# Mutating a minibinder against an Rpp14/Pop5 family protein

Target, an Rpp14/Pop5 family protein from Nitrosocosmicus: MTLNKQKFRYISVYFPDYSSFGSEYFFKEFSSKYVELFGSIEFSNSLCRIIKNREPINDLLILKCKLDSVASALVSLYLLNHKSIVVSISGTIRQVKKKSHIFRSNFCESSLSSTKL

Starting minibinder: SSMSSDIDDIIDIILALILYERGQRLAEEFEKELKKNEKKGSKEERQKLAKKYVKEFEEIIEEIEANG

Backbone model:
């Protein structure tokens, strides 16, 4: 029983340059690449947006877009000049936040416990 | 949460990282083919090429969603 409505996906992206550039810069670069590859009409229809997070996870952002546009969004993300890593894609923001925390805890933060000068 | 649940989530992240590397190589191939076809190809050839790679990325998306 499928509802006839737009479906969205949330994409968790690790952007290690986030603290230097921020989400607005990231989205500008992302949208520019998307438009270059697929055109401005396709981008407008994708409804791509950065989701503002009350509890930000360092260097991780959440991109929301229509389900039909996820593949184009991924291509655009992979072709950005600044390297970024897709961590998770889900139909719920709670699931992508959960995976983002696990990624940070296991692949980003575990090496910091030994940092000494 | 249980130990097996935490391990499953970690495995899902590792699989996503593997799919990311696969996706990066695919995107680089796509970019190379786009550059070859900008001088010779029509808009129709570019659209056909984009649809080919979008389908391959849809496979990566389904694998990531299955893990997440």
């Amino acid at each position: 029983m499928t509802l006839n409505k737009q479906k969205f996906r949330y994409i968790s992206v690790y952007f290690p340059d986030y603290s230097s550039f921020g989400s607005e810069y990231f989205f500008k670069e992302f949208s520019s690449k998307y438009v270059e590859l697929f055109g401005s009409i396709e981008f407008s229809n994708s409804l791509c947006r950065i989701i503002k997070n009350r509890e930000p996870i360092n260097d991780l952002l959440i991109l929301k877009c229509k389900l039909d546009s996820v593949a184009s969004a991924l291509v655009s993300l992979y072709l950005l000049n600044h390297k970024s890593i897709v961590v998770s894609i889900s139909g719920t923001i709670r699931q992508v936040k959960k995976k983002s925390h696990i990624f940070r805890s296991n692949f980003c933060e575990s090496s910091l416990s030994s940092t000494k000068l | 949460s249980s130990m097996s649940s935490d391990i499953d989530d970690i495995i899902d992240i590792i699989l996503a990282l593997i799919l990311y590397e696969r996706g990066q190589r695919l995107a680089e191939e796509f970019e190379k083919e786009l550059k070859k076809n900008e001088k010779k190809g029509s808009k129709e050839e570019r659209q056909k090429l984009a649809k080919k790679y979008v389908k391959e990325f849809e496979e990566i998306i389904e694998e990531i969603e299955a893990n997440g």

All structures and changes in binding described here are computed predictions, not measurements.

## Design 1: Y20K

Y20K replaces a tyrosine in the binder's first helix with lysine. The starting design has no reliably modelled position on the target, so the tyrosine's contacts are unknown.

Predicted affinity increases, and this becomes the working design. K20 lies against target K83, S84 and I85. A slender, flexible side chain may fit this junction of loop and strand better than a rigid ring.

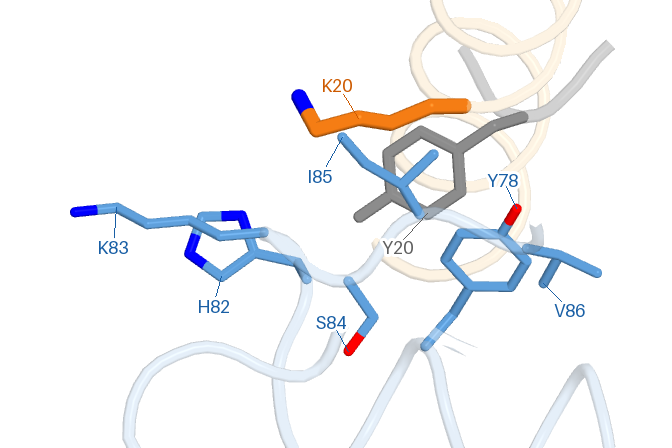
Y20K, with the old side chain in gray, the new one in orange, and target Y78 and H82 through V86 in blue. Here and below, any dashes link polar atoms that lie close in one sampled model; the text follows the consensus of the predictions, so the two can differ.

## Design 2: E65M

In the binder's second helix, E65 forms a salt bridge with target R9 and rests on target I89. E65M substitutes an uncharged methionine.

Predicted affinity decreases, and the mutation is dropped. The binder no longer docks convincingly. Methionine could still cover an isoleucine, so the lost charge pairing is the likely cause.

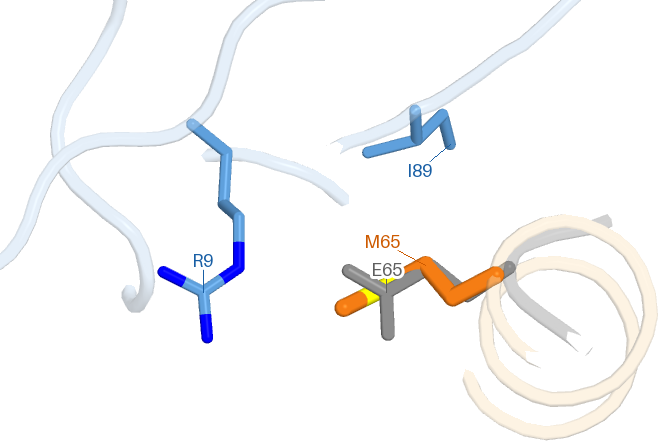
E65M beside target R9 and I89.

## Design 3: E58R+E65P

E58R reverses the charge of a binder residue that grazes target A71. E65P puts proline in place of the glutamate that meets target R9 and I89.

Predicted affinity decreases sharply, and neither mutation is kept. No dependable complex emerges. Proline cannot form the salt bridge and tends to break helices, making it the likelier culprit, though E58R may contribute.

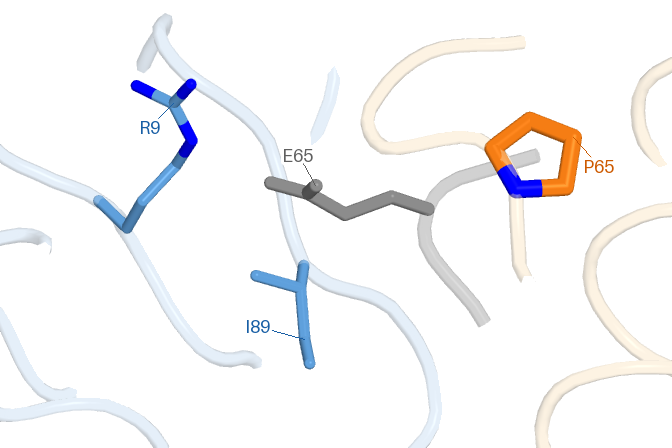
E65P with target R9 and I89.

## Design 4: I13F+Q24L

I13F enlarges a first-helix residue lying against target F103 and N106. Q24L removes an amide from a side chain that touches target Y78 and H82 and hydrogen-bonds to the latter's backbone.

The pair lowers predicted affinity and is set aside. The binder's placement becomes uncertain. Phenylalanine may crowd the target helix, or leucine's inability to make the hydrogen bond may be responsible.

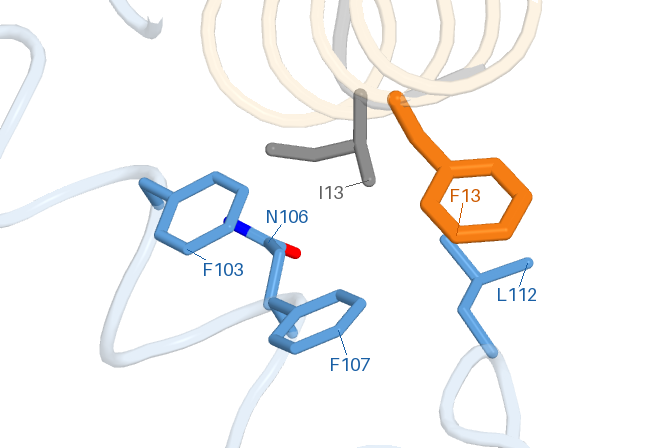
I13F, overlaid on the earlier design's pose, near target F103, N106, F107 and L112.

## Design 5: F30L+G68Q

F30L trims a binder side chain touching target L37, V75 and L79. G68Q adds a side chain to the binder's last residue, whose backbone hydrogen-bonds to target Q95.

Predicted affinity increases, and both mutations join the working design. L30 retains the contact with target L79, while Q68 touches and hydrogen-bonds to target S88. Elsewhere, binder E28 and E31 reach target H82, and binder A50 meets target L37. The new polar contacts or a resettling of the helices could explain the gain, but neither mutation can be credited alone.

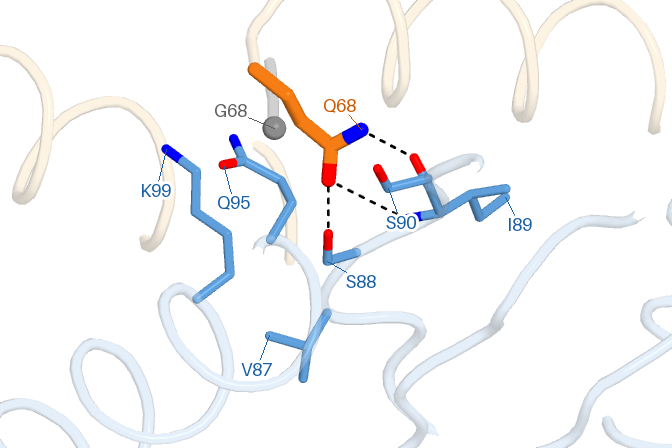
G68Q among target V87 through S90, Q95 and K99.

## Design 6: G23V+N67D

G23V adds a branched side chain where the first helix just brushes target Y78. N67D places a negative charge at a binder position with no lasting target contact.

A large decrease in predicted affinity rules the pair out, and no clear binding mode remains. Glycine may leave room for the target's tyrosine that valine takes away, although the aspartate's effect cannot be separated.

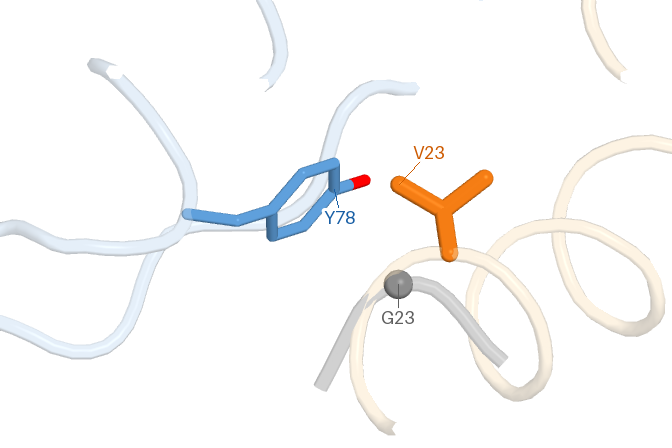
G23V next to target Y78.

## Design 7: K20V+F57H

K20V shortens the binder lysine that now contacts target K83 and I85. F57H changes a second-helix ring seated on target L74, V75 and Y78.

Predicted affinity falls steeply, so the working design stands. The variant cannot be placed reliably. Histidine is probably too polar for this hydrophobic patch, and valine may lack lysine's reach.

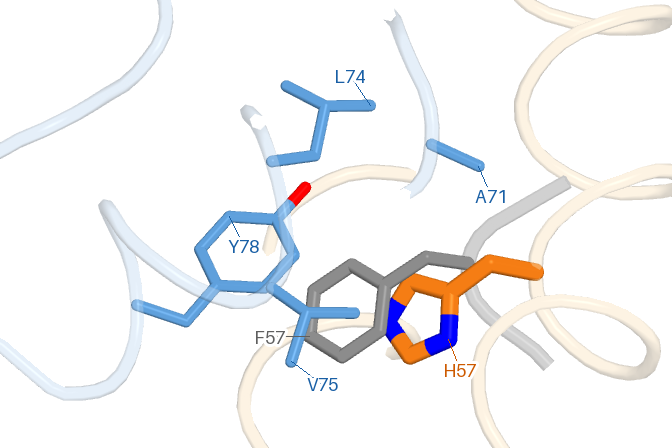
F57H facing target A71, L74, V75 and Y78.

## Design 8: D9E+I61L+E65Q

D9E lengthens a binder residue touching target I102. I61L moves the branch point of one nestled among target V70, A71, L74 and I89. E65Q neutralizes the partner of target R9.

Together they greatly decrease predicted affinity and are discarded. The docking becomes uncertain. Loss of the salt bridge would fit design 2, though the altered shapes at binder positions 9 and 61 may also matter.

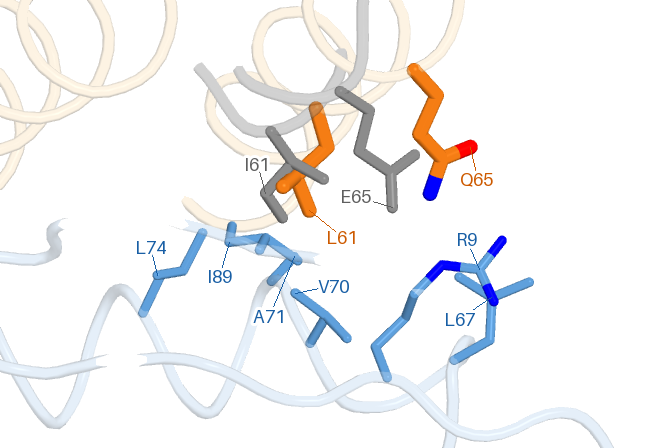
I61L+E65Q with target R9, L67, V70, A71, L74 and I89.

## Design 9: Q47R+E58I

Q47R adds a positive charge where the second helix skims target V35 through G39. E58I puts a hydrophobic residue at the light contact with target A71.

Predicted affinity decreases strongly, and both are rejected. No trustworthy complex is found, and such faint original contacts do not explain why.

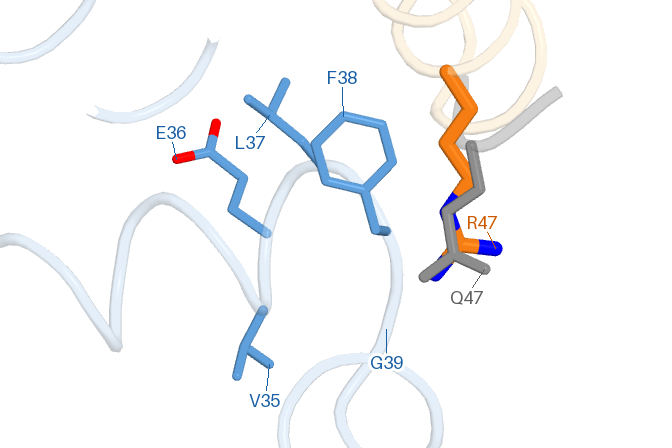
Q47R alongside target V35 through G39.

## Design 10: I7A+Q24K+L30A

In the first helix, I7A shrinks a residue with no persistent target contact, Q24K adds charge beside target H82, and L30A cuts back a side chain touching target L79.

The result is a large drop in predicted affinity, and none is retained. The binder lacks a settled position. The alanines may remove useful packing, within the binder or against the target, and lysine may substitute poorly for the amide.

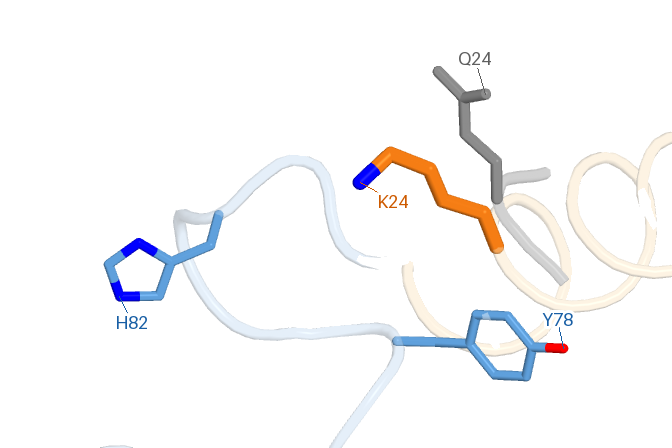
Q24K near target Y78 and H82.

## Design 11: D9V+E28L+E58M

Three acidic binder residues become hydrophobic: D9V at the contact with target I102, E28L against target H82, and E58M at the fringe of target A71.

Predicted affinity decreases markedly, leaving the working design unchanged. No convincing docking remains. Removing so much negative charge may weaken attraction to this lysine-rich target.

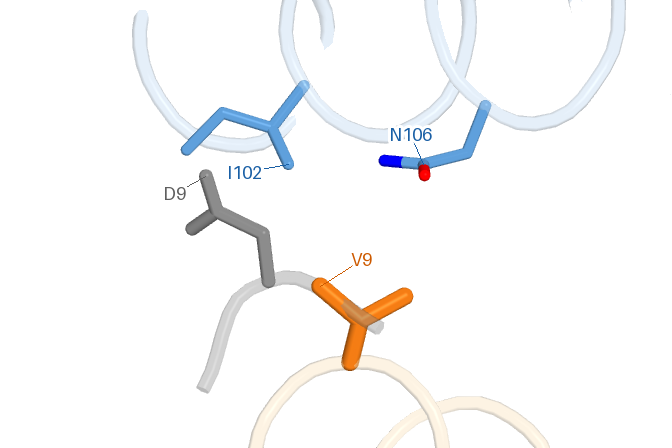
D9V beside target I102 and N106.

## Design 12: E28D+L34M+Q68F

E28D shortens a binder side chain resting on target H82, and L34M alters one that grazes target L37. Q68F replaces the hydrogen-bond partner of target S88 with a ring.

Predicted affinity decreases, and the set is dropped. The binder still docks, but neither D28 nor F68 holds a target contact. M34 only brushes target L37 and L79, and binder I13 loses target N106. These lost contacts plausibly add up to the decline.

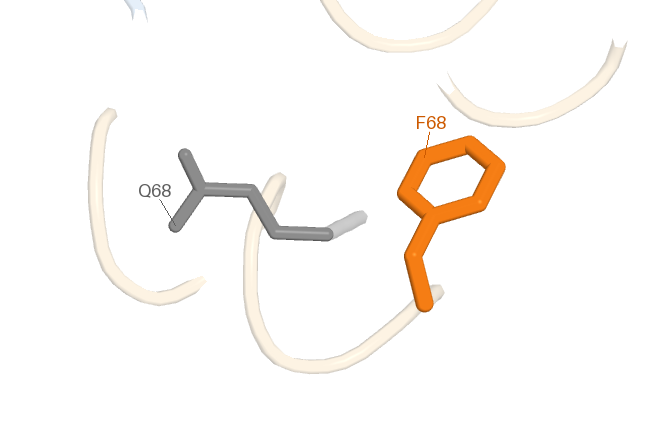
Q68F, with the old binder overlaid on the new pose and no target residue near enough to draw.

## Design 13: E31R+E65R

Two binder charges are reversed. E31R changes a residue hydrogen-bonded to target H82, and E65R changes the one that meets target R9 and I89.

Predicted affinity drops sharply, and both glutamates stay. The modelled complex is unreliable. Binder R65 would probably repel target R9, and losing the histidine hydrogen bond may add to the cost.

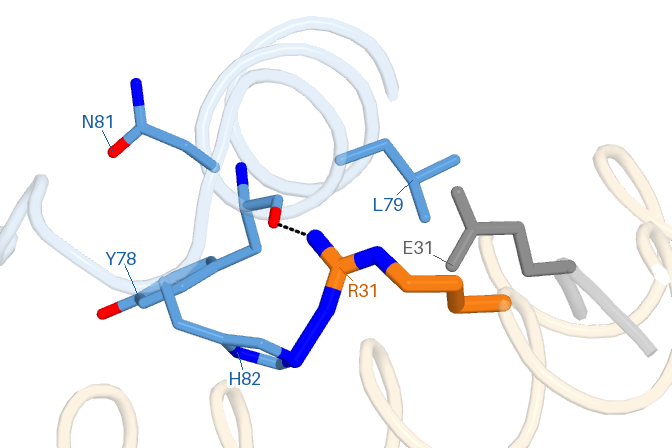
E31R with target Y78, L79, N81 and H82.

## Design 14: A50R+V54K

A50R+V54K puts long, positive side chains on the second helix. The alanine contacts target L37 and F38, and the valine contacts target F38 and A71.

This pair increases predicted affinity and is carried forward. R50 hydrogen-bonds to the backbone of target L37 and leans on target F38, while K54 touches target A71. Binder I13, L17 and K20 gain contacts with target F107, I85 and Y78, respectively, while binder A27, L30 and E31 give some up. The long side chains may help by combining hydrocarbon stems for packing with polar tips.

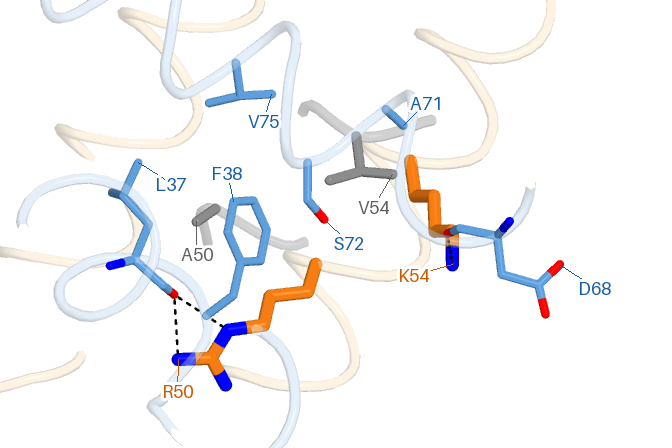
A50R+V54K near target L37, F38, D68, A71, S72 and V75.

## Design 15: S2N+S5M+I64F

S2N and S5M alter the binder's opening loop, where neither serine consistently touches the target. I64F enlarges a second-helix residue lying on target V86, S88 and I89.

Predicted affinity increases, and all three enter the working design. N2 stays free, M5 reaches target N106, and F64 covers target S88 and I89. Binder L19 gains target V86, and binder Q68 hydrogen-bonds to the backbone of target V87, although binder K20, K54 and N67 shed some contacts. A better fit along the target strand, the methionine's reach, or both may be responsible.

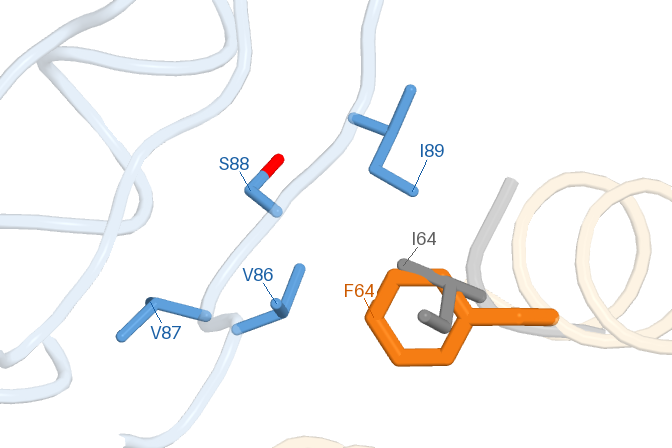
I64F against target V86 through I89.

## Design 16: L30R

L30R puts arginine in place of the binder leucine that now sits against target F38.

Predicted affinity decreases steeply, so leucine is retained. The binder loses its defined placement. Both phenylalanine and leucine meet hydrophobic target residues here, which suggests that a charge is costly to bury.

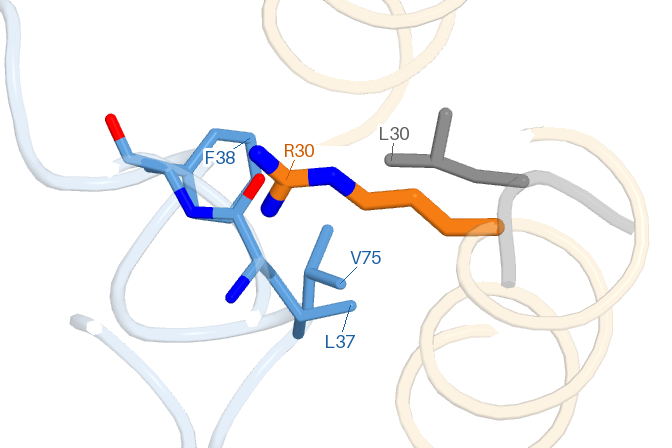
L30R, overlaid on the earlier design's pose, with target L37, F38 and V75.

## Design 17: F57V+E65Y

F57V shrinks the binder residue spanning target A71, L74, V75 and Y78. E65Y replaces the glutamate at target R9 and I89 with tyrosine.

A large decrease in predicted affinity follows, and neither is adopted. V57 reaches only target A71. Y65 touches both of the glutamate's partners and hydrogen-bonds to target R9, but cannot pair charges with it. Among other shifts, binder K20 and Q68 lose hydrogen bonds to the target backbone. The uncovered hydrophobic patch and missing salt bridge probably outweigh the contacts gained elsewhere.

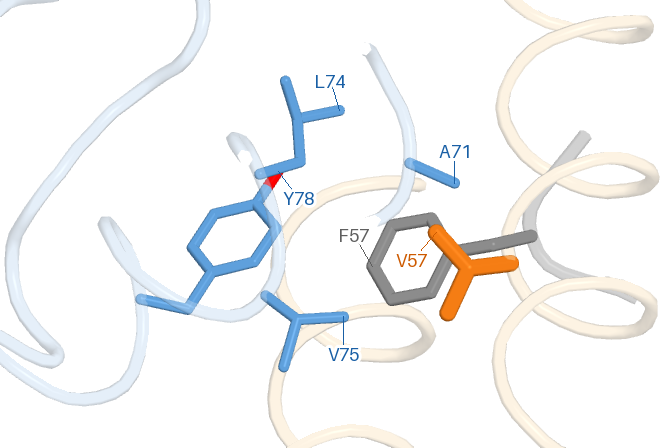
F57V opposite target A71, L74, V75 and Y78.

## What the predictions favor

The best overall is design 15, which carries S2N+S5M+Y20K+F30L+A50R+V54K+I64F+G68Q. Its predicted affinity is far higher than the starting design's, and its interface is modelled with confidence.

Final sequence: SNMSMDIDDIIDIILALILKERGQRLAEELEKELKKNEKKGSKEERQKLRKKYKKEFEEIIEEFEANQ

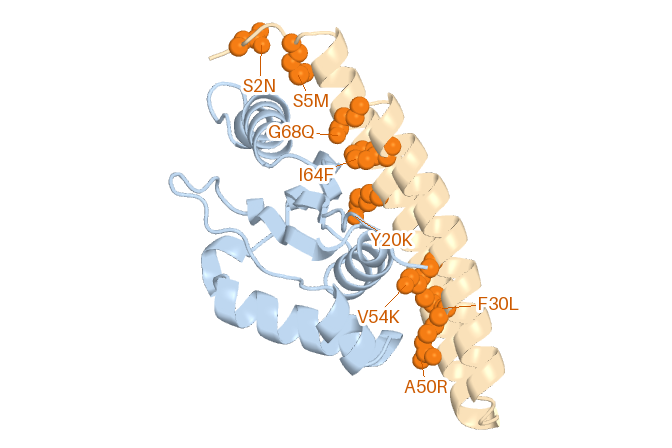
The final complex, with the target in pale blue, the binder in pale orange and side chains that differ from the start as orange spheres.

The predictions favor a hydrophobic center, with binder F57 and I61 covering the target helix from V70 to Y78, and a nonpolar residue such as leucine at binder position 30, beside target F38. Binder L17, L19 and F64 line the target strand from I85 to I89, while binder M5 and I13 meet the helix around target N106.

Around these, the predictions favor polar side chains with reach. Single mutations support lysine at binder position 20 and glutamate at 65, opposite target R9. Binder R50 and Q68 supply hydrogen bonds, and binder K54 pairs with target E42 in the final model, though their support comes only from combined mutations. Binder D12 and E31 add salt bridges to target K99 and K33.

The clearest things to avoid are losing the negative charge at binder position 65 and placing arginine at 30. With less certainty, the predictions also disfavor a smaller or polar residue at 57, bulk at 23, replacing the glutamines at 24 and 68, and stripping acidic residues from the binder.